The target is a CdiI immunity protein domain-containing protein from Micrococcales.

Target sequence: MGERHGKSRPRREDPISYFGAAYFHQDYDLEASEPLGVVRNFAGSVNEETISSLRREIVRLLADAQDEDALAHRWINEADSYYDPRDDGISLRDWFESVVRVLDGRE

Starting binder sequence: NEEEEIEEELEEILELLKSLSREEKKELFQKVFESISRNQRQLATDQVMDSESIKEAFRTIREKIKGMPEEKQKRAKIFAVFHYEMVSQ

Predicted complex (target, then binder):
Amino acid sequence: MGERHGKSRPRREDPISYFGAAYFHQDYDLEASEPLGVVRNFAGSVNEETISSLRREIVRLLADAQDEDALAHRWINEADSYYDPRDDGISLRDWFESVVRVLDGRE
Amino acid sequence: NEEEEIEEELEEILELLKSLSREEKKELFQKVFESISRNQRQLATDQVMDSESIKEAFRTIREKIKGMPEEKQKRAKIFAVFHYEMVSQ
């Protein structure tokens, strides 16, 4: 079960896939004590344009997604994230909304 | 020579990381993350993303940070190698 990801390099032009693959890789829990801590590390390591692009794409995804399965497909299967919020009892919609709040709460 | 110095320094950091427990790695990561600036973290992140090998990333970062205080250089190097190892298979 430990070899699901790590084959392709993340791409800047797909912010959600970059975010998932580069920050929620198989050892993401070394970087922070909780998943939202990883989001804060991202925000503290990239420029404002990168943050704004990710935020924009997440908002678009939330507006367009038909159901939880579509959100999960995007985050787990397309973005290659090793973090599935459902294992913590958190819906994908709630997860993405929390990510947006972290990205917005840097004020 | 310079190439040998780069390889030795890189290997030293890799051996350091390999020698640490998961909890020690978490502590080290937090320390190096907090001790360098956002611009320095961004530099390292960009090189990790743009480079095809850890040696290439390390060589480039090493050159770009030469103007920093020695302790900051060490921490930025550790951050970059740590991040590269995490995001690369």
């Amino acid at each position: 079960m430990g070899e699901r990801h790590g084959k392709s390099r993340p791409r800047r032009e797909d912010p959600i896939s970059y975010f998932g693959a580069a920050y929620f890789h198989q050892d993401y829990d070394l970087e922070a004590s909780e998943p939202l801590g990883v989001v804060r590390n991202f925000a503290g390591s990239v420029n404002e344009e990168t943050i704004s692009s990710l935020r924009r794409e997440i908002v678009r995804l939330l507006a367009d997604a038909q159901d939880e399965d579509a959100l999960a497909h995007r985050w787990i299967n397309e973005a290659d994230s090793y973090y599935d919020p459902r294992d913590d009892g958190i819906s994908l919609r709630d997860w993405f909304e929390s990510v947006v709040r972290v990205l917005d709460g840097r004020e | 020579n310079e190439e040998e110095e780069i390889e030795e320094e890189l290997e030293e950091i890799l051996e350091l990381l390999k020698s640490l427990s998961r909890e020690e790695k978490k502590e080290l990561f937090q320390k190096v993350f907090e001790s360098i600036s956002r611009n320095q973290r961004q530099l390292a992140t960009d090189q990790v993303m743009d480079s095809e090998s850890i040696k290439e990333a390390f060589r480039t970062i090493r050159e770009k940070i030469k103007g920093m205080p020695e302790e900051k250089q060490k921490r930025a190097k550790i951050f970059a190698v740590f991040h590269y190892e995490m995001v690369s298979q």

Nothing here rests on binding measurements: every structure and every effect is a prediction.

Problem. Each candidate mutates the template, the best binder so far, initially the starting sequence. Binder R41 hydrogen-bonds to the backbone of target G44 and rests against target S45. How does R41I fare?

Solution. It is predicted to be severely damaging and is not kept. No reliable binding pose emerges. Isoleucine's side chain cannot donate a hydrogen bond, which may explain the loss.

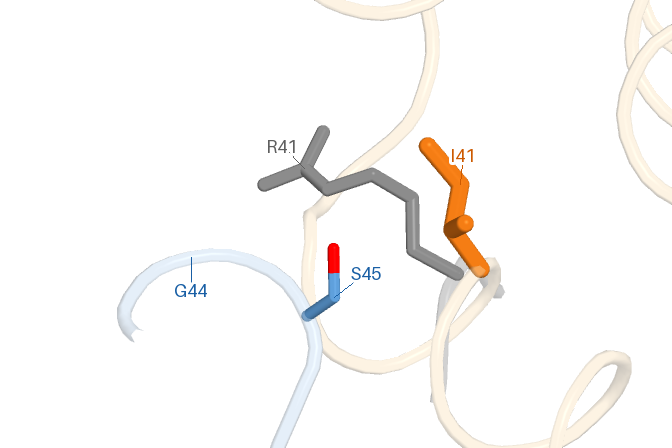
R41I overlaid on the template's pose near target G44 and S45, with the old side chain gray, the new one orange and target residues blue. Only one of the repeated predictions is pictured each time, with dashes for its possible hydrogen bonds; a bond that most other predictions lack is treated as absent in the text.

Problem. Binder R38 hydrogen-bonds to the target backbone at A43 and V46 and forms a salt bridge with target E48, while binder Q42 lies against target N47. What does R38K+Q42E do?

Solution. The calculation strongly favors the pair, and this candidate becomes the template. K38 keeps the links to target A43 and E48, gives up the V46 bond and leans on G44. E42 touches both V46 and N47 of the target. The fit may be snugger, but neither mutation can be credited alone.

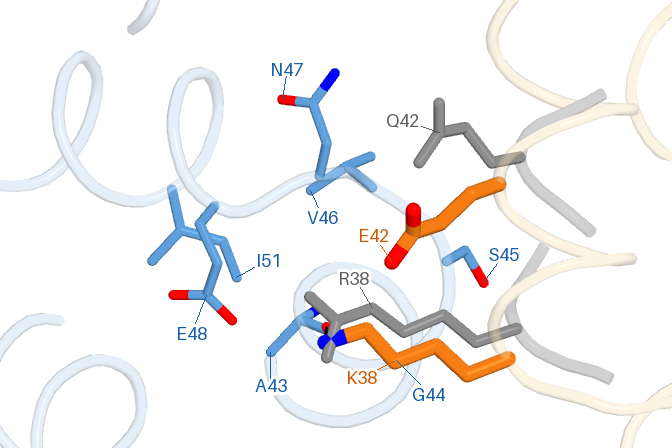
R38K+Q42E beside target residues A43 through E48 and I51.

Problem. Binder K38 now engages target A43, G44 and E48. What follows from K38S?

Solution. Serine is heavily disfavored by the calculation, so lysine stays. S38 only grazes target G44, the binder shifts, and binder M49 loses contact with target R12. Unlike lysine and arginine, serine probably lacks the reach and charge to pair with E48.

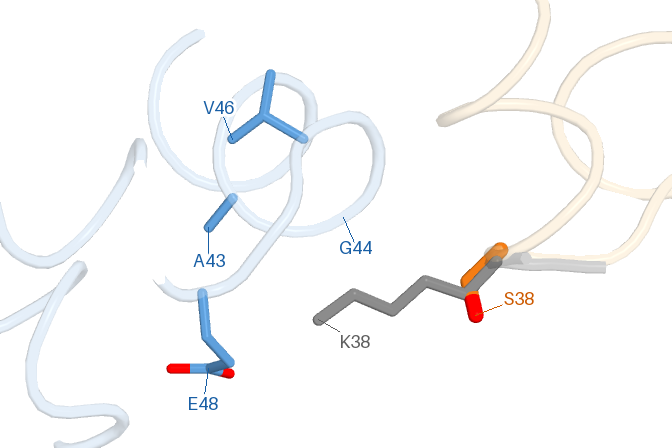
K38S with target A43, G44, V46 and E48.

Problem. Binder R22, in helix 2, forms salt bridges with target D27 and D29 and touches target L30. What is the effect of R22Q?

Solution. The mutation is predicted to be very damaging and is dropped. Q22 still touches L30, but both salt bridges vanish. A neutral amide is apparently a poor substitute for a positive charge beside this acidic loop.

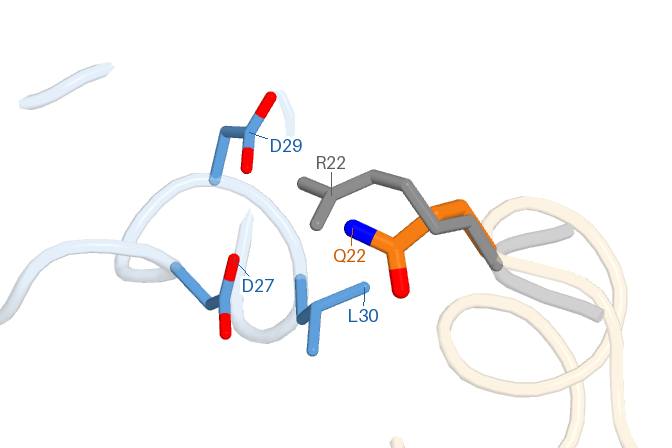
R22Q with target D27, D29 and L30.

Problem. Q89, the binder's last residue, hydrogen-bonds to target D27. How does Q89H compare?

Solution. It is predicted to be tolerated, with no clear gain, and the template stands. H89 makes a backbone hydrogen bond with target K7 instead, and binder Y84 picks up contact with target R9. A mobile chain end can plausibly exchange partners at little cost.

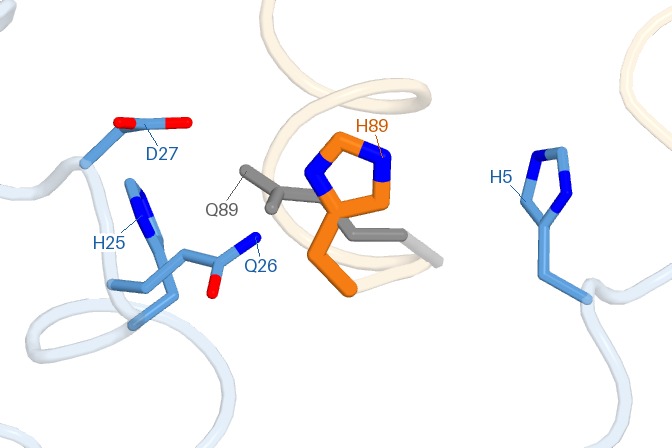
Q89H with target H5, H25, Q26 and D27.

Problem. Binder M49, in helix 3, lies against target R12 and Y18. What happens with M49D?

Solution. Aspartate is predicted to be advantageous and enters the template. D49 forms a salt bridge with R12 and hydrogen-bonds to Y18 while still touching it. Binder D50 loses its own bridge to R12. A carboxylate can complement both the arginine's charge and the tyrosine's hydroxyl, which likely outweighs that loss.

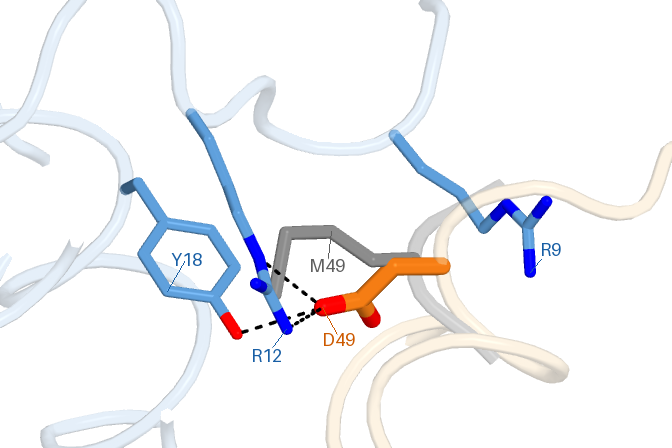
M49D with target R9, R12 and Y18.

Problem. Binder F29 rests on target E31, and binder D49 pairs with target R12 and Y18. How does F29Y+D49M fare?

Solution. The calculation disfavors this candidate by a wide margin, and neither mutation is kept. Y29 still rests on E31. M49 touches R12 and Y18 without the polar bonds, and binder D50 regains its bridge to R12. Undoing M49D presumably accounts for some of the drop. The tyrosine may add to it, though its contacts do not show why.

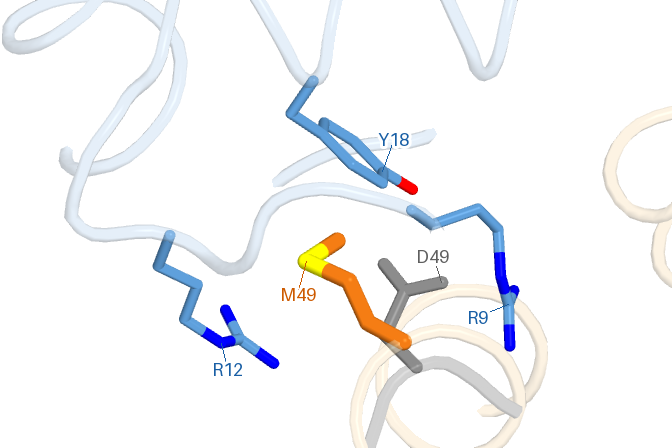
D49M with target R9, R12 and Y18.

Problem. Binder F33, in helix 2, covers target N41 and G44. What does F33M do?

Solution. Methionine is predicted to be highly damaging, and F33 remains. M33 touches only N41, while binder K38 loses its contact with target G44 and its salt bridge to target E48. The flat, rigid ring may both cover the glycine and help position the lysine.

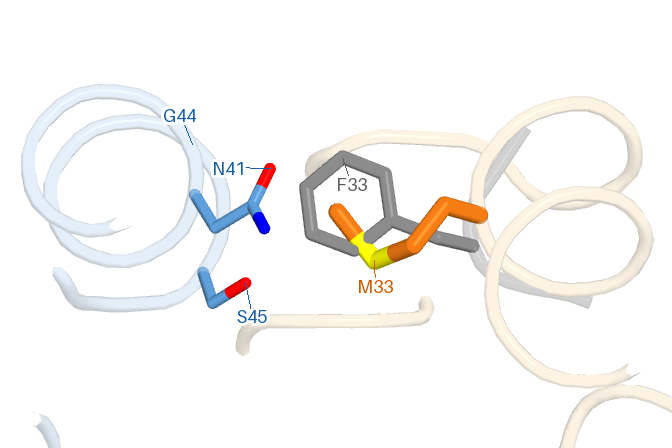
F33M with target N41, G44 and S45.

Problem. Binder T45 hydrogen-bonds to the backbone of target S45. What is expected of T45K?

Solution. It is strongly disfavored and set aside. The calculation cannot place the binder with any certainty. Threonine offers a hydroxyl at short range, whereas lysine may be too long for this spot and could bring positive charge near target R12.

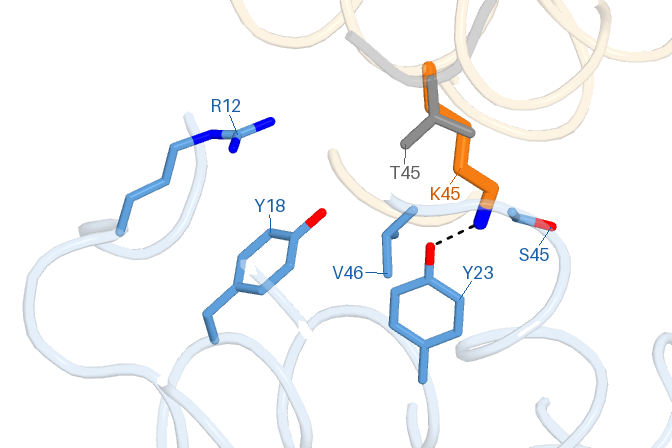
T45K with target R12, Y18, Y23, S45 and V46.

Problem. In the template carrying D49, binder R22 still pairs with target D27 and D29 and touches target L30. How does R22Q fare in this background?

Solution. Again it is predicted to be very damaging, and this time no dependable pose is found. Arginine stays. The gain at binder position 49 apparently cannot make up for losing salt bridges elsewhere on the interface.

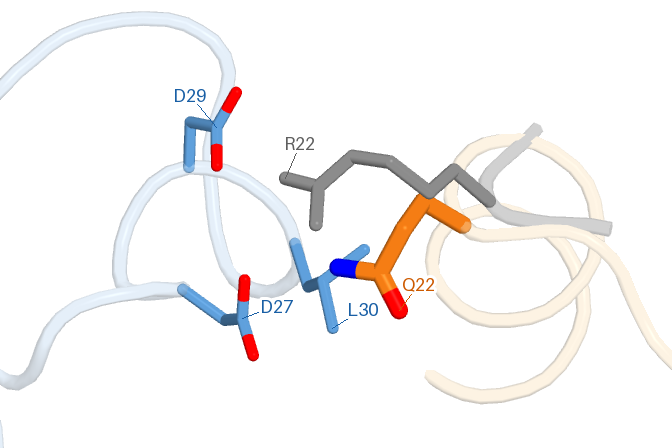
R22Q overlaid on the template's pose near target D27, D29 and L30.

Problem. Binder K26, one helical turn from R22, lies against target L30. What comes of K26Y?

Solution. The calculation sharply disfavors tyrosine and yields no trustworthy complex, so the template is unchanged. The ring may be too bulky where a flexible chain fits. Lysine's charge may also suit the nearby acidic target residues, even without a salt bridge.

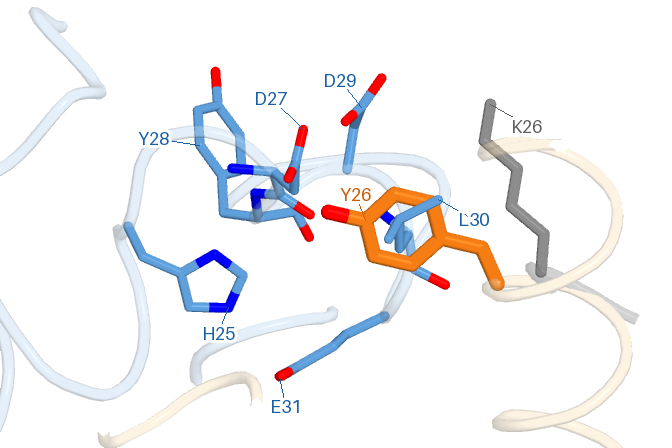
K26Y overlaid on the template's pose near target H25 and D27 through E31.

Problem. Binder V87, in helix 5, touches target A22. What is the effect of V87T?

Solution. Threonine is predicted to be tolerated but brings no clear advantage, so valine is retained. T87 keeps the A22 contact, and binder D50 regains a salt bridge with target R12. The two side chains have similar branched shapes, which probably preserves the fit.

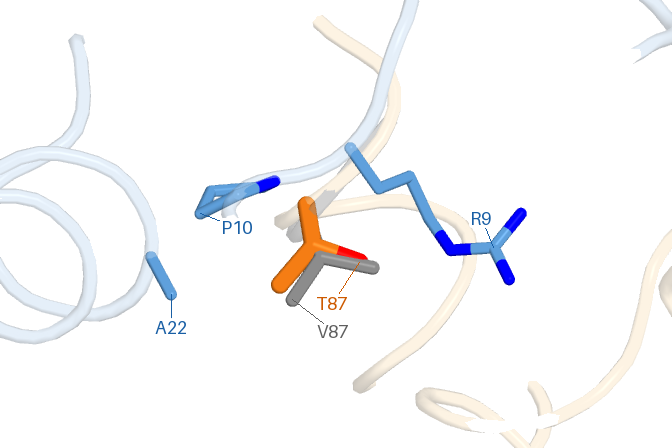
V87T with target R9, P10 and A22.

Problem. Binder R41 bonds to the backbone of target G44 and touches target S45. How does R41Q compare?

Solution. A severely damaging effect is predicted, with no well-defined pose, and the candidate is discarded. Glutamine can donate hydrogen bonds, yet it fares poorly, as isoleucine does. Polarity alone therefore seems insufficient, and arginine's length or charge probably matters.

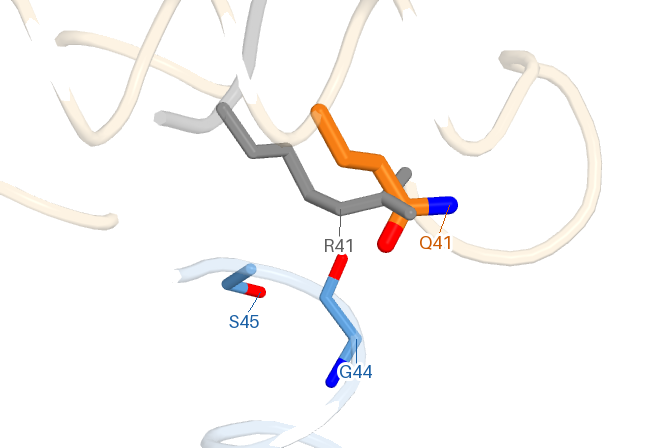
R41Q with target G44 and S45.

Problem. Binder R41 contacts target G44 and S45, and binder E42 lies against target V46 and N47. What does R41L+E42S do?

Solution. The pair is heavily disfavored and is not adopted. L41 finds no lasting partner, while S42 bonds to the backbone of target G44 in a shifted pose. Binder F33 leaves target N41 and G44 for target E31, which binder F82 now also touches and binder F29 no longer does. Binder D50 bridges to target R12. Losing R41 is a plausible cause, given the other substitutions there, but the two effects cannot be separated.

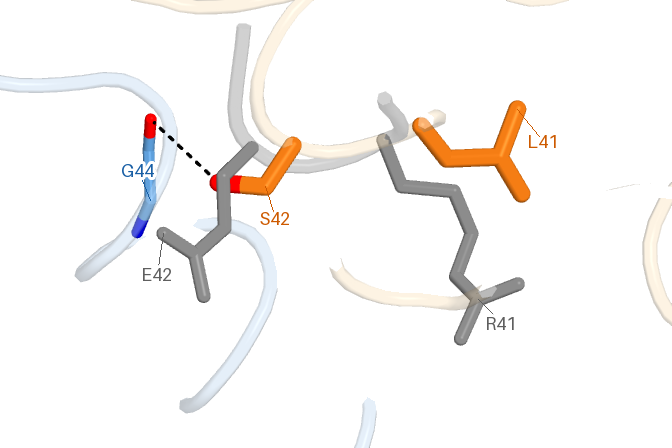
R41L+E42S near target G44, with the old binder overlaid on the new pose.

Problem. Binder Y84, in helix 5, has no consistent contact with the target. What follows from Y84P?

Solution. Proline is predicted to be highly damaging and is rejected. No credible pose results. Proline lacks the backbone NH that a helix needs, so it probably distorts the segment that presents binder H83, M86 and V87 to the target.

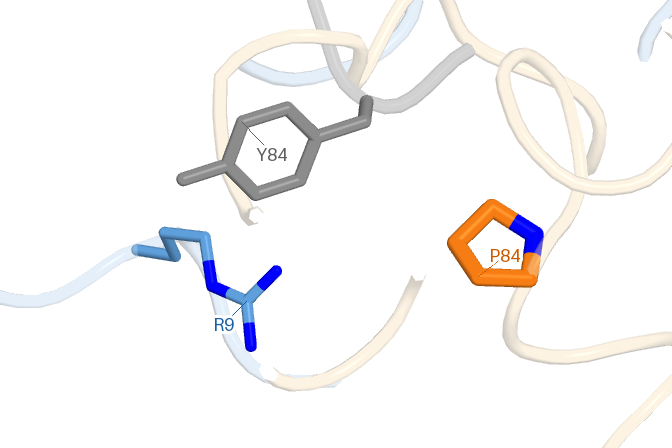
Y84P overlaid on the template's pose near target R9.

Problem. The template still has Y84, without a steady target partner. What follows from Y84W?

Solution. Tryptophan is favored by the calculation and joins the template. W84 lies against target R9. Its larger ring system likely reaches the arginine more consistently while keeping the helix intact, and aromatic faces are well suited to arginine side chains.

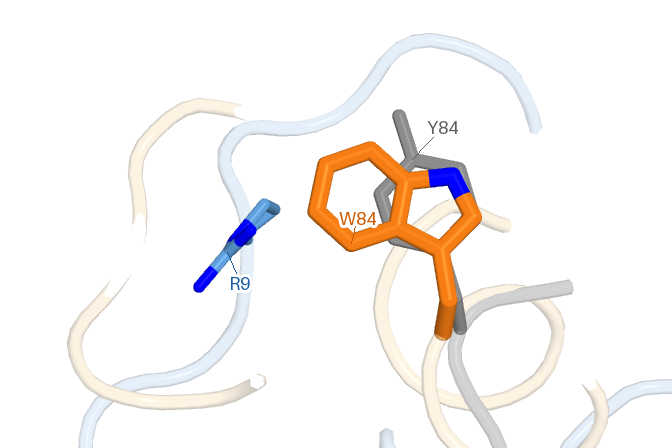
Y84W with target R9.

Problem. In this template, binder V87 rests against target P10. How does V87E fare?

Solution. Glutamate is predicted to be very damaging, and valine stays. E87 forms a salt bridge with target R4 and touches target A22, but binder M86 leaves target A22 and Y23 for L30. The longer, charged side chain seems to disturb local packing in a way that threonine does not, and the new salt bridge fails to compensate.

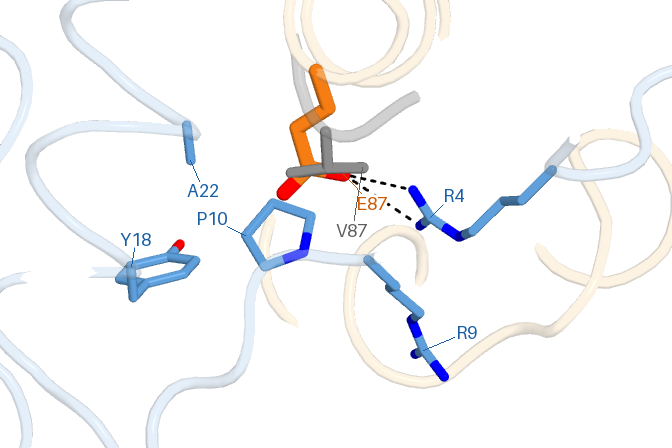
V87E with target R4, R9, P10, Y18 and A22.

The best design carries R38K+Q42E+M49D+Y84W. The calculation strongly favors it over the start and models its interface with confidence.

Final binder sequence: NEEEEIEEELEEILELLKSLSREEKKELFQKVFESISKNQRELATDQVDDSESIKEAFRTIREKIKGMPEEKQKRAKIFAVFHWEMVSQ

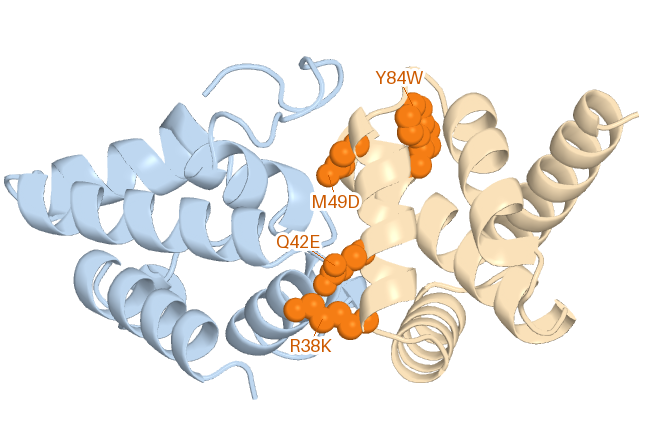
The final complex, with the target pale blue, the binder pale orange and side chains that differ from the start as orange spheres.

Against this target, the predictions favor a binder that combines matched charges with close packing. On helix 2, they favor R22 facing target D27 and D29, the flexible K26 against target L30, and the ring of F33 over target N41 and G44. Binder F29 rests on target E31, although its role is not tested alone.

On helix 3, position 38 calls for a long, positive side chain reaching target E48, with lysine favored in company with E42. Binder R41 and T45 supply hydrogen bonds to the target backbone at G44 and S45, and no replacement tried for either holds up. An aspartate at binder position 49 suits target R12 and Y18, while the neighboring binder backbone bonds to target R9.

On helix 5, the predictions favor tryptophan at 84 against target R9 and a small branched residue at 87, near target P10 and A22. The terminal position accepts glutamine or histidine. They weigh against removing the positive side chains at binder positions 22, 38 and 41, and against tyrosine at 26, methionine at 33, lysine at 45, proline at 84 and glutamate at 87.